Designing an antibody Fv against an autotransporter-associated beta strand repeat

The target is an autotransporter-associated beta strand repeat-containing protein from Enterobacterales.

Target sequence: QALGTSTLVTTGSVVDYAAGVDIANTIVIQSNTTQFQVLSGTATQTGQVQESGGARPLEKIGDGTLIVHQLSNSGTTTVSAGTLQ

Starting Fv, numbered sequentially along each chain: VH: QVQLVQSGAEVKKPGSSVKVSCKASGGTFSNYAYSWVRQAPGQGLEWMGGIIPIYGKANYAQKFQGRVTITADESTSTAYMELSSLRSEDTAVYYCAREGYIIFGIIIYSFNENVIWGQGTTVTVSS VL: QSALTQPASVSASPGQSITISCTGTSSDIGRFYPVSWYQQHPGKAPKLLIFDVNQRSSGVSHRFSGSKSGNTASLTISGLQAEDEADYYCASYRGDRRYVFGTGTKVTVL

Backbone model:
Amino acid sequence: QALGTSTLVTTGSVVDYAAGVDIANTIVIQSNTTQFQVLSGTATQTGQVQESGGARPLEKIGDGTLIVHQLSNSGTTTVSAGTLQ
Amino acid sequence: QVQLVQSGAEVKKPGSSVKVSCKASGGTFSNYAYSWVRQAPGQGLEWMGGIIPIYGKANYAQKFQGRVTITADESTSTAYMELSSLRSEDTAVYYCAREGYIIFGIIIYSFNENVIWGQGTTVTVSS
Amino acid sequence: QSALTQPASVSASPGQSITISCTGTSSDIGRFYPVSWYQQHPGKAPKLLIFDVNQRSSGVSHRFSGSKSGNTASLTISGLQAEDEADYYCASYRGDRRYVFGTGTKVTVL
Repeated sequence: QALGTSTLVTTGSVVDYAAGVDIANTIVIQSNTTQFQVLSGTATQTGQVQESGGARPLEKIGDGTLIVHQLSNSGTTTVSAGTLQ
Repeated sequence: QVQLVQSGAEVKKPGSSVKVSCKASGGTFSNYAYSWVRQAPGQGLEWMGGIIPIYGKANYAQKFQGRVTITADESTSTAYMELSSLRSEDTAVYYCAREGYIIFGIIIYSFNENVIWGQGTTVTVSS
Repeated sequence: QSALTQPASVSASPGQSITISCTGTSSDIGRFYPVSWYQQHPGKAPKLLIFDVNQRSSGVSHRFSGSKSGNTASLTISGLQAEDEADYYCASYRGDRRYVFGTGTKVTVL
């Protein structure tokens, strides 16, 4: 089910994906404490992941897989659990 | 503008159960996560568990697993916490809090100023 | 499960600065985990002061600031005032849809 194409801005967020979702929204990382979580299964972030206010790190957590089409943050991306593609 | 209104104070005997309600008014209910936190007299805040109403599944702190049941009723915009097998140590103020922000398929836990606490419900367990 | 460790009490005179630490394991309060700080006066529900480690909630005095290094978050209150006498709690979102609170710190203004 589509959520539209609005931009989602994260400020110290855990972005927790349900298994099987396909998210077309652009995500803008605005803090250094952003985590993308997939607890199980596979989710897809079709929308671009951008950053603002400096080079932003990102952590992938949860045992599931997140597929990211365009990851444009310039800080460190750390995969602590599961798979980030 | 959005308020979480909890049910009134309760006095219970050991071994019984209590069910506290938390009604969201003045806004939407289902697009958020709800947590239950308690505070015994002179003690700190203790997370008990939470629920995401749109997904319908609760999660619990290990300490309370087996004694607590957290549910939500979307039709009345109300979350519930039921604690069974009460002991005197369960005497506390019980708070509900609304947090997180759900857009279909993802949950954004931003912990911004939109976190809302209920007024608290005093539960006293005495023999 | 385990609470985040805070000092039980901190006291200082008006105008001084204090810092309250909040420490746990990497799985409870690691590098990327958001941290909130709450102020609680007697008989009141907790009030959010700081979210996302260092962001002040609307209407919160600039005397309150937050920081984090490794597995330790800190709340600093500068220019201490009588109204700051309260209990202070940190909280972290663990990333498995669970919260952990700190043990709480009683701040006394001398």

All structures and binding outcomes here are computed predictions, not laboratory measurements.

1. The first variant combines heavy F104T, heavy G105D and light Y33E. Initially, heavy F104 rests against target Q1 and L3, heavy G105 makes a backbone hydrogen bond with target A18, and light Y33 contacts target Q35. Predicted binding is about unchanged, so the starting design remains the parent. Those contacts fade and light E33 sits near the like-charged target E59, suggesting that the old contacts are not essential.

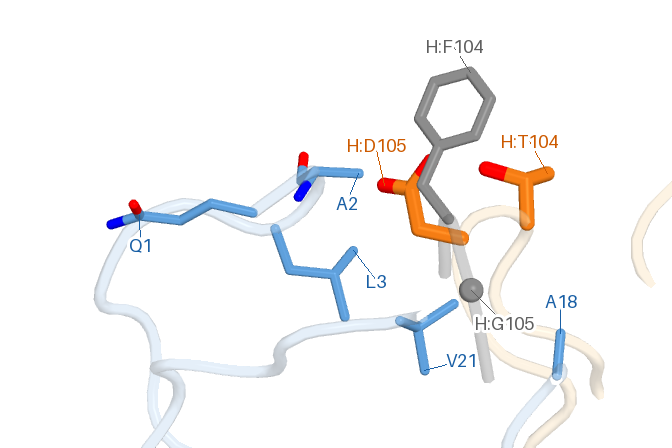
Heavy G105D and F104T, with old side chains gray, new ones orange, and target Q1, L3 and A18 blue. In every panel, a dashed line is a polar contact in that particular model; the discussion ignores those that don't recur across predictions.

2. Light Y33S replaces the ring against target Q35, and light D96N changes an acid that grazes target Q37. The variant outperforms in silico and becomes the parent. Light S33 hydrogen-bonds to target Q35, light N96 meets target L39, and both its backbone and light Y93 bond to target Q37. Better pairing with these strand glutamines may explain the gain.

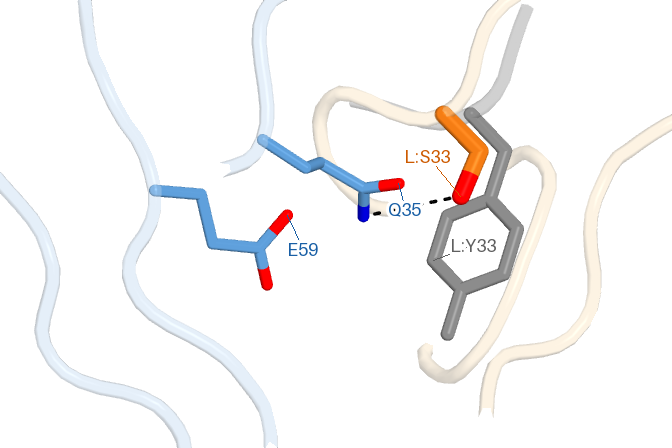
Light Y33S with target Q35 and E59.

3. Heavy Y32L and S110L come with light D52H and V53N. Light D52 contacts target G12 and hydrogen-bonds to target T33, which light V53 grazes. Heavy S110 brushes target T11 through S13, while heavy Y32 has no stable contact. Predicted binding is far weaker. No reliable pose emerges, perhaps because larger side chains crowd the turn around target G12.

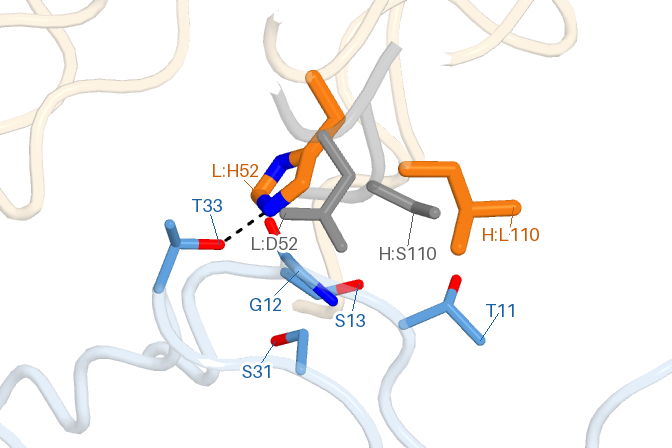
Light D52H and heavy S110L with target G12, S13 and T33.

4. Light F32W enlarges a ring lying against target T33, P57 and E59, while light Y93P removes one that contacts target V14 and hydrogen-bonds to target Q37. The pair is expected to hurt. Light W32 retains packing with target P57 and E59 but loses a backbone bond to the latter, and light P93 keeps only target V14. Either lost hydrogen bond could matter.

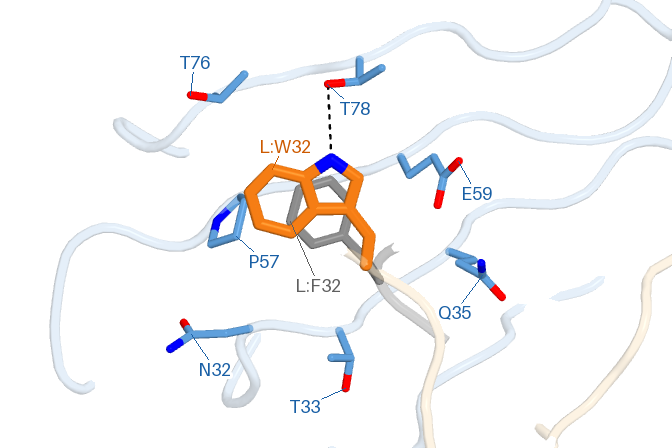
Light F32W with target T33, P57 and E59.

5. Next are heavy I106G and I107V with light R31N. Heavy I106 nestles against target V15, D16, Y17 and I23, heavy I107 pairs backbones with target D16, and light R31 forms a salt bridge with target E59. This variant underperforms badly in silico. Its placement is uncertain, plausibly because glycine leaves a hydrophobic patch uncovered and loosens CDR-H3.

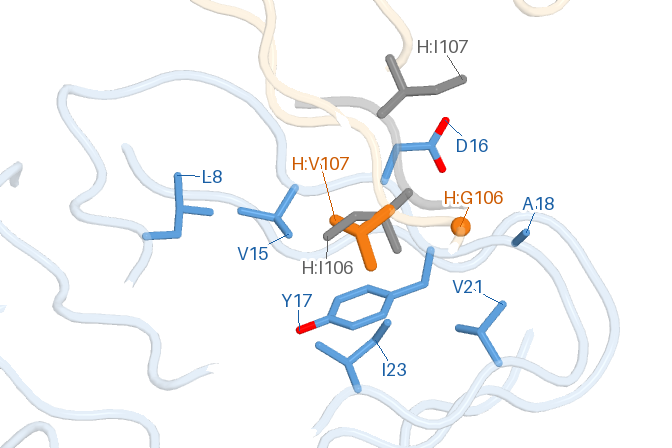
Heavy I106G and I107V with target V15, D16, Y17 and I23.

6. Heavy F111Y adds a hydroxyl to a ring grazing target G12, and light S33A removes the hydroxyl bonded to target Q35. The result is inferior by the score. The complex cannot be modelled with confidence; alanine cannot make serine's bond, but either swap may be responsible.

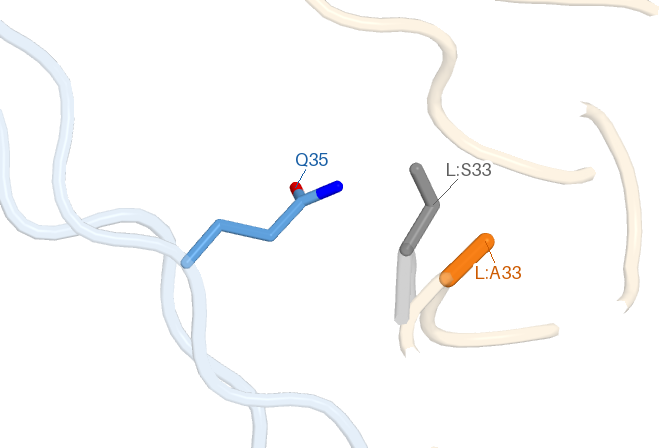
Light S33A with target Q35.

7. Heavy I106Y and N112H accompany light R97K. Heavy I106 covers the patch around target V15 and I23, heavy N112 skims target T11, and light R97 contacts target L39 and salt-bridges target D16. These swaps are expected to reduce affinity. With no dependable pose, the cause is conjectural: tyrosine may be too bulky, or lysine may reach the acid less well.

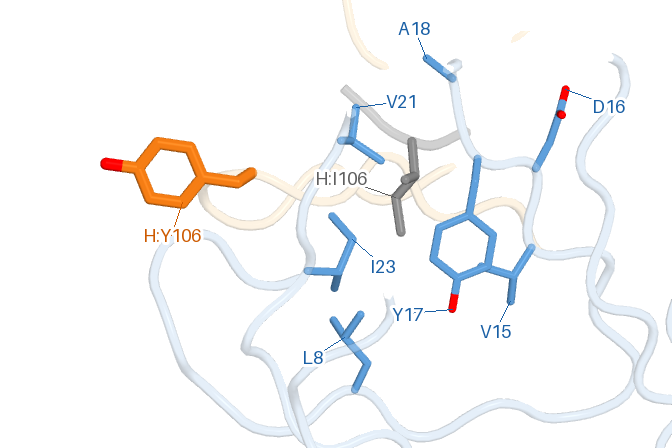
Heavy I106Y laid onto the parent's pose, with target V15, Y17 and I23.

8. Heavy G105L and S110D join light P34E. Heavy G105 now only grazes target A18 and V21, heavy S110 brushes target T11 through S13, and light P34 rests on target G12 and V14. Predicted binding is weaker. The Fv shifts: heavy L105 meets target A18, but heavy I106 loses target D16, Y17 and I23, and light E34 makes only faint contact. The uncharged turn at target G12 may accommodate the added acids poorly.

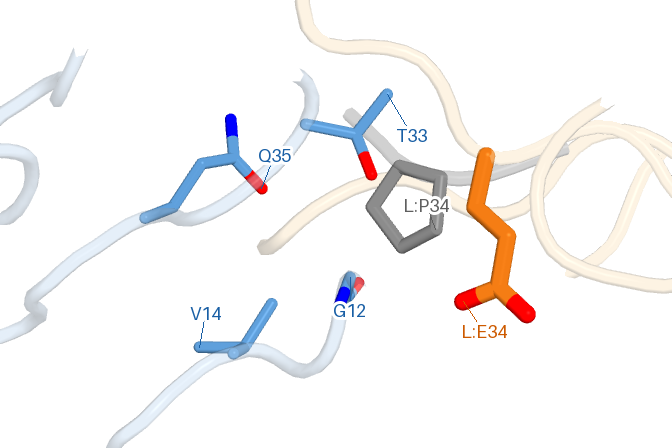
Light P34E with target G12, V14 and T33.

9. This variant carries heavy I107V with light P34L and R94K. Heavy I107 pairs backbones with target D16, light P34 touches target G12 and V14, and light R94 has no lasting contact. Superior by the score, it becomes the parent. Heavy V107 keeps the backbone bond, light K94 stays unengaged, and light L34 lies against target G12 and S13. Leucine may cover this turn better, although light D52 loses its packing there.

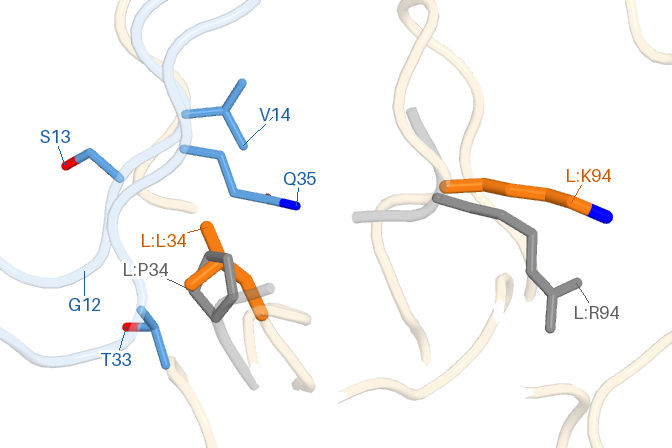
Light P34L and R94K with target G12, S13 and V14.

10. Heavy N31D, F104G and N114S come together. Heavy F104 by now just grazes target I23, and neither asparagine has a stable contact. The swaps are expected to enhance affinity and are carried forward. Heavy G104 merely brushes target A2 and the others remain unengaged, so contacts do not explain the gain.

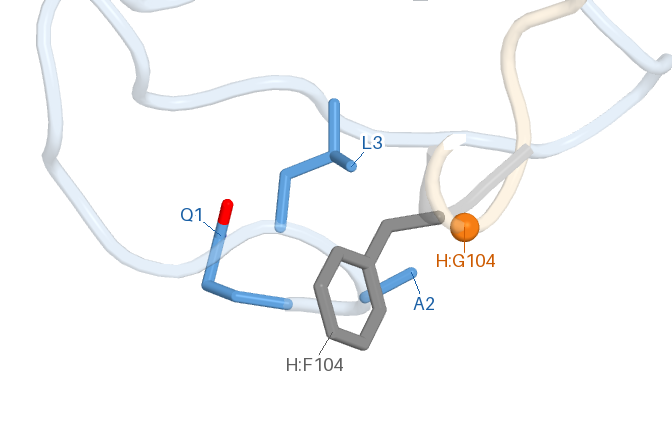
Heavy F104G with target Q1, A2 and L3.

11. Heavy Y109L is combined with light D52E and G95T. Heavy Y109 pairs backbones with target V14 and leans on target D16, light D52 hydrogen-bonds to target T33, and light G95 skims target Q37 and I61. Predicted binding is much weaker. Heavy L109 keeps the backbone bond, but light E52 switches to target S13, and light N96 loses target Q37 and L39. Threonine in place of glycine may distort CDR-L3.

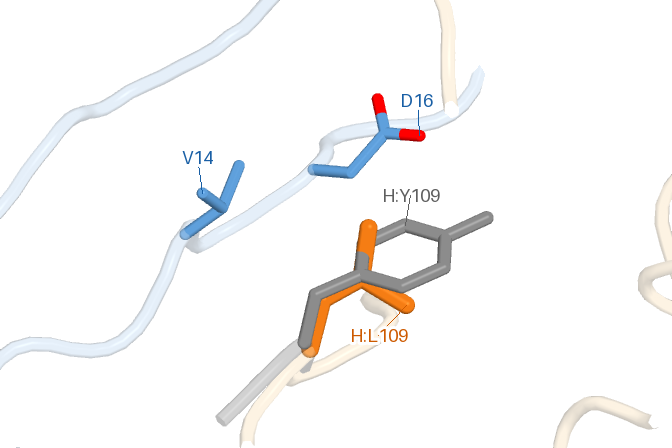
Heavy Y109L with target V14 and D16.

12. Heavy I103G and G105A come with light N96G. Heavy I103 contacts target L3, heavy G105 pairs backbones with target A18, and light N96 engages target Q37 and L39. By the score, the variant is far inferior. The backbone bonds survive and heavy A105 gains target V21, but the new glycines give up packing against both target leucines, a likely cost.

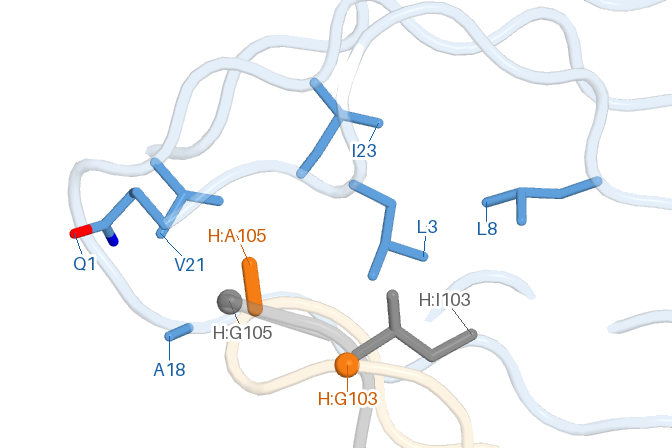
Heavy G105A and I103G with target L3, A18 and V21.

13. Here the swaps are heavy G105D and I108T, with light F32W and R97K. Heavy G105 bonds to target A18, heavy I108 brushes target S13 and V14, light F32 spans target T33, Q35 and P57 through E59, and light R97 salt-bridges target D16. Together they are expected to hurt greatly. No trustworthy pose results. Both light swaps also appeared in earlier losses, but neither has been tested alone.

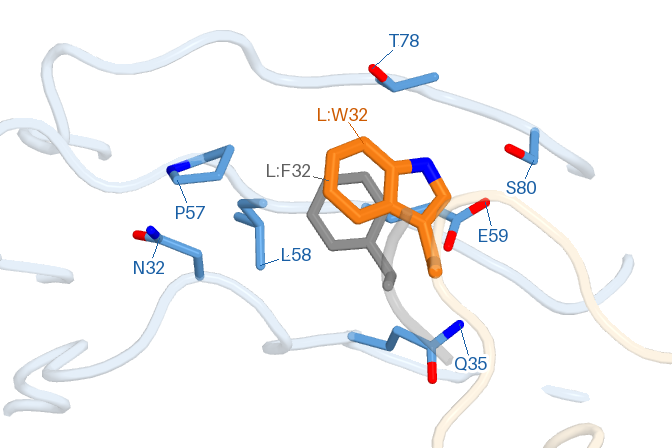
Light F32W laid onto the parent's pose, with target Q35, P57, L58 and E59.

14. Heavy I106L and N112D join light R31N and S33H. Heavy I106 contacts target V15, Y17 and I23, and heavy N112 touches nothing steadily. Light R31 rests on target P57, while light S33 now only grazes target T33. Predicted binding is stronger, making this the parent. Heavy L106 keeps the same partners, heavy I108 gains target V15, and the new light residues make only glancing contact. Leucine may seat CDR-H3 better, though its contribution is not isolated.

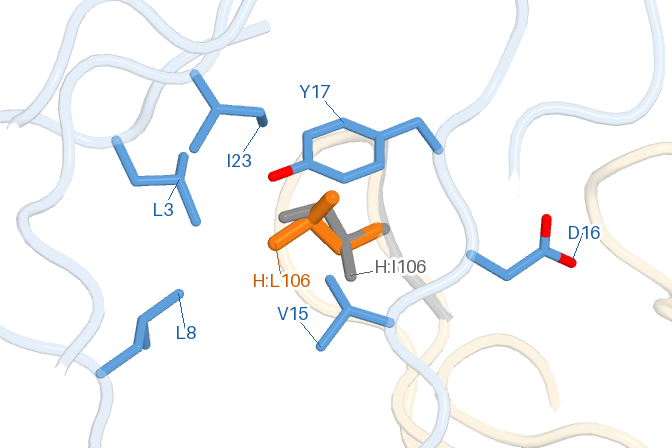
Heavy I106L with target V15, Y17 and I23.

15. Heavy Y109S accompanies light Y93I and N96Y. Both original tyrosines touch target V14, and light Y93 and the light N96 backbone hydrogen-bond to target Q37. The variant underperforms sharply in silico. Heavy S109 keeps only its backbone bond, both bonds to target Q37 vanish, and light Y96 lies on target D16 and L39. That ring may displace light R97, whose salt bridge disappears.

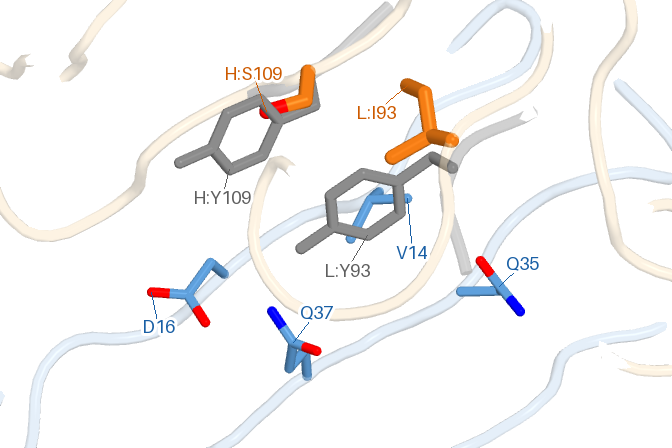
Heavy Y109S and light Y93I with target V14, D16 and Q37.

16. Heavy Y55N, L106D and S110L come with light G95L. Heavy Y55 contacts target A18, heavy L106 covers target V15, Y17 and I23, heavy S110 hydrogen-bonds to target S13, and light G95 skims target Q37 and I61. The set is expected to reduce affinity greatly. No convincing pose is found; placing aspartate against a hydrophobic patch is one plausible cause.

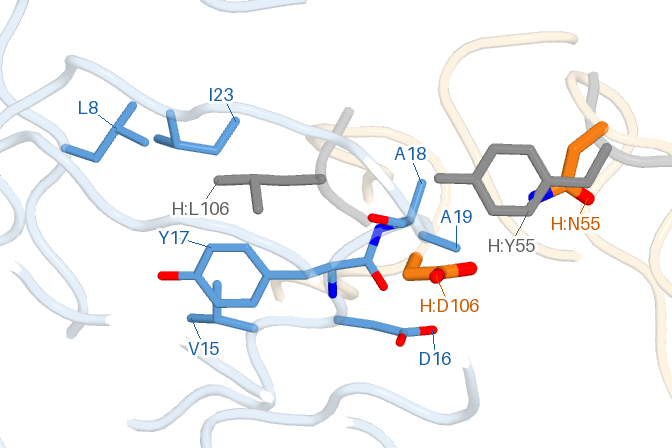
Heavy L106D and Y55N laid onto the parent's pose, with target V15, Y17, A18 and I23.

The best design is variant 14, with a confidently modelled interface and far stronger predicted binding than the start. It carries heavy N31D, F104G, I106L, I107V, N112D and N114S, and light R31N, Y33H, P34L, R94K and D96N.

Final sequence: VH: QVQLVQSGAEVKKPGSSVKVSCKASGGTFSDYAYSWVRQAPGQGLEWMGGIIPIYGKANYAQKFQGRVTITADESTSTAYMELSSLRSEDTAVYYCAREGYIIGGLVIYSFDESVIWGQGTTVTVSS VL: QSALTQPASVSASPGQSITISCTGTSSDIGNFHLVSWYQQHPGKAPKLLIFDVNQRSSGVSHRFSGSKSGNTASLTISGLQAEDEADYYCASYKGNRRYVFGTGTKVTVL

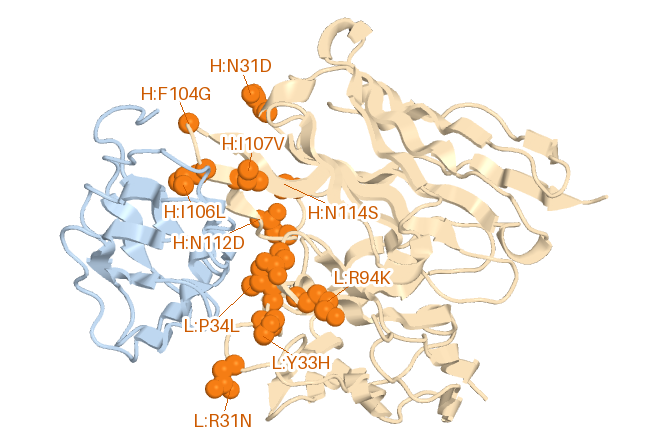
The final complex, with target pale blue, binder pale orange and side chains that differ from the start as orange spheres.

The predictions favor a CDR-H3 that runs alongside a target strand, with heavy G105, V107 and Y109 bonding backbone to backbone with target A18, D16 and V14, respectively. Aliphatic side chains support this pairing: leucine or isoleucine at heavy 106 against target V15, Y17 and I23, and heavy I103 against target L3. Tyrosines at heavy 109 and light 93 cover target V14, and light F32 lies over target P57 through E59. The favored polar contacts join heavy S110 to target S13, light D52 to target T33, light Y93 and the light N96 backbone to target Q37, and light R97 to target D16.

Because swaps always came in groups, single-position preferences remain inferences. Heavy 104 appears to need no ring, and light 33 accepts serine or histidine. The predictions disfavor glycine, tyrosine or aspartate at heavy 106, larger residues at heavy 110 or light 95, tryptophan at light 32, lysine at light 97, and replacing light D52 or either tyrosine over target V14.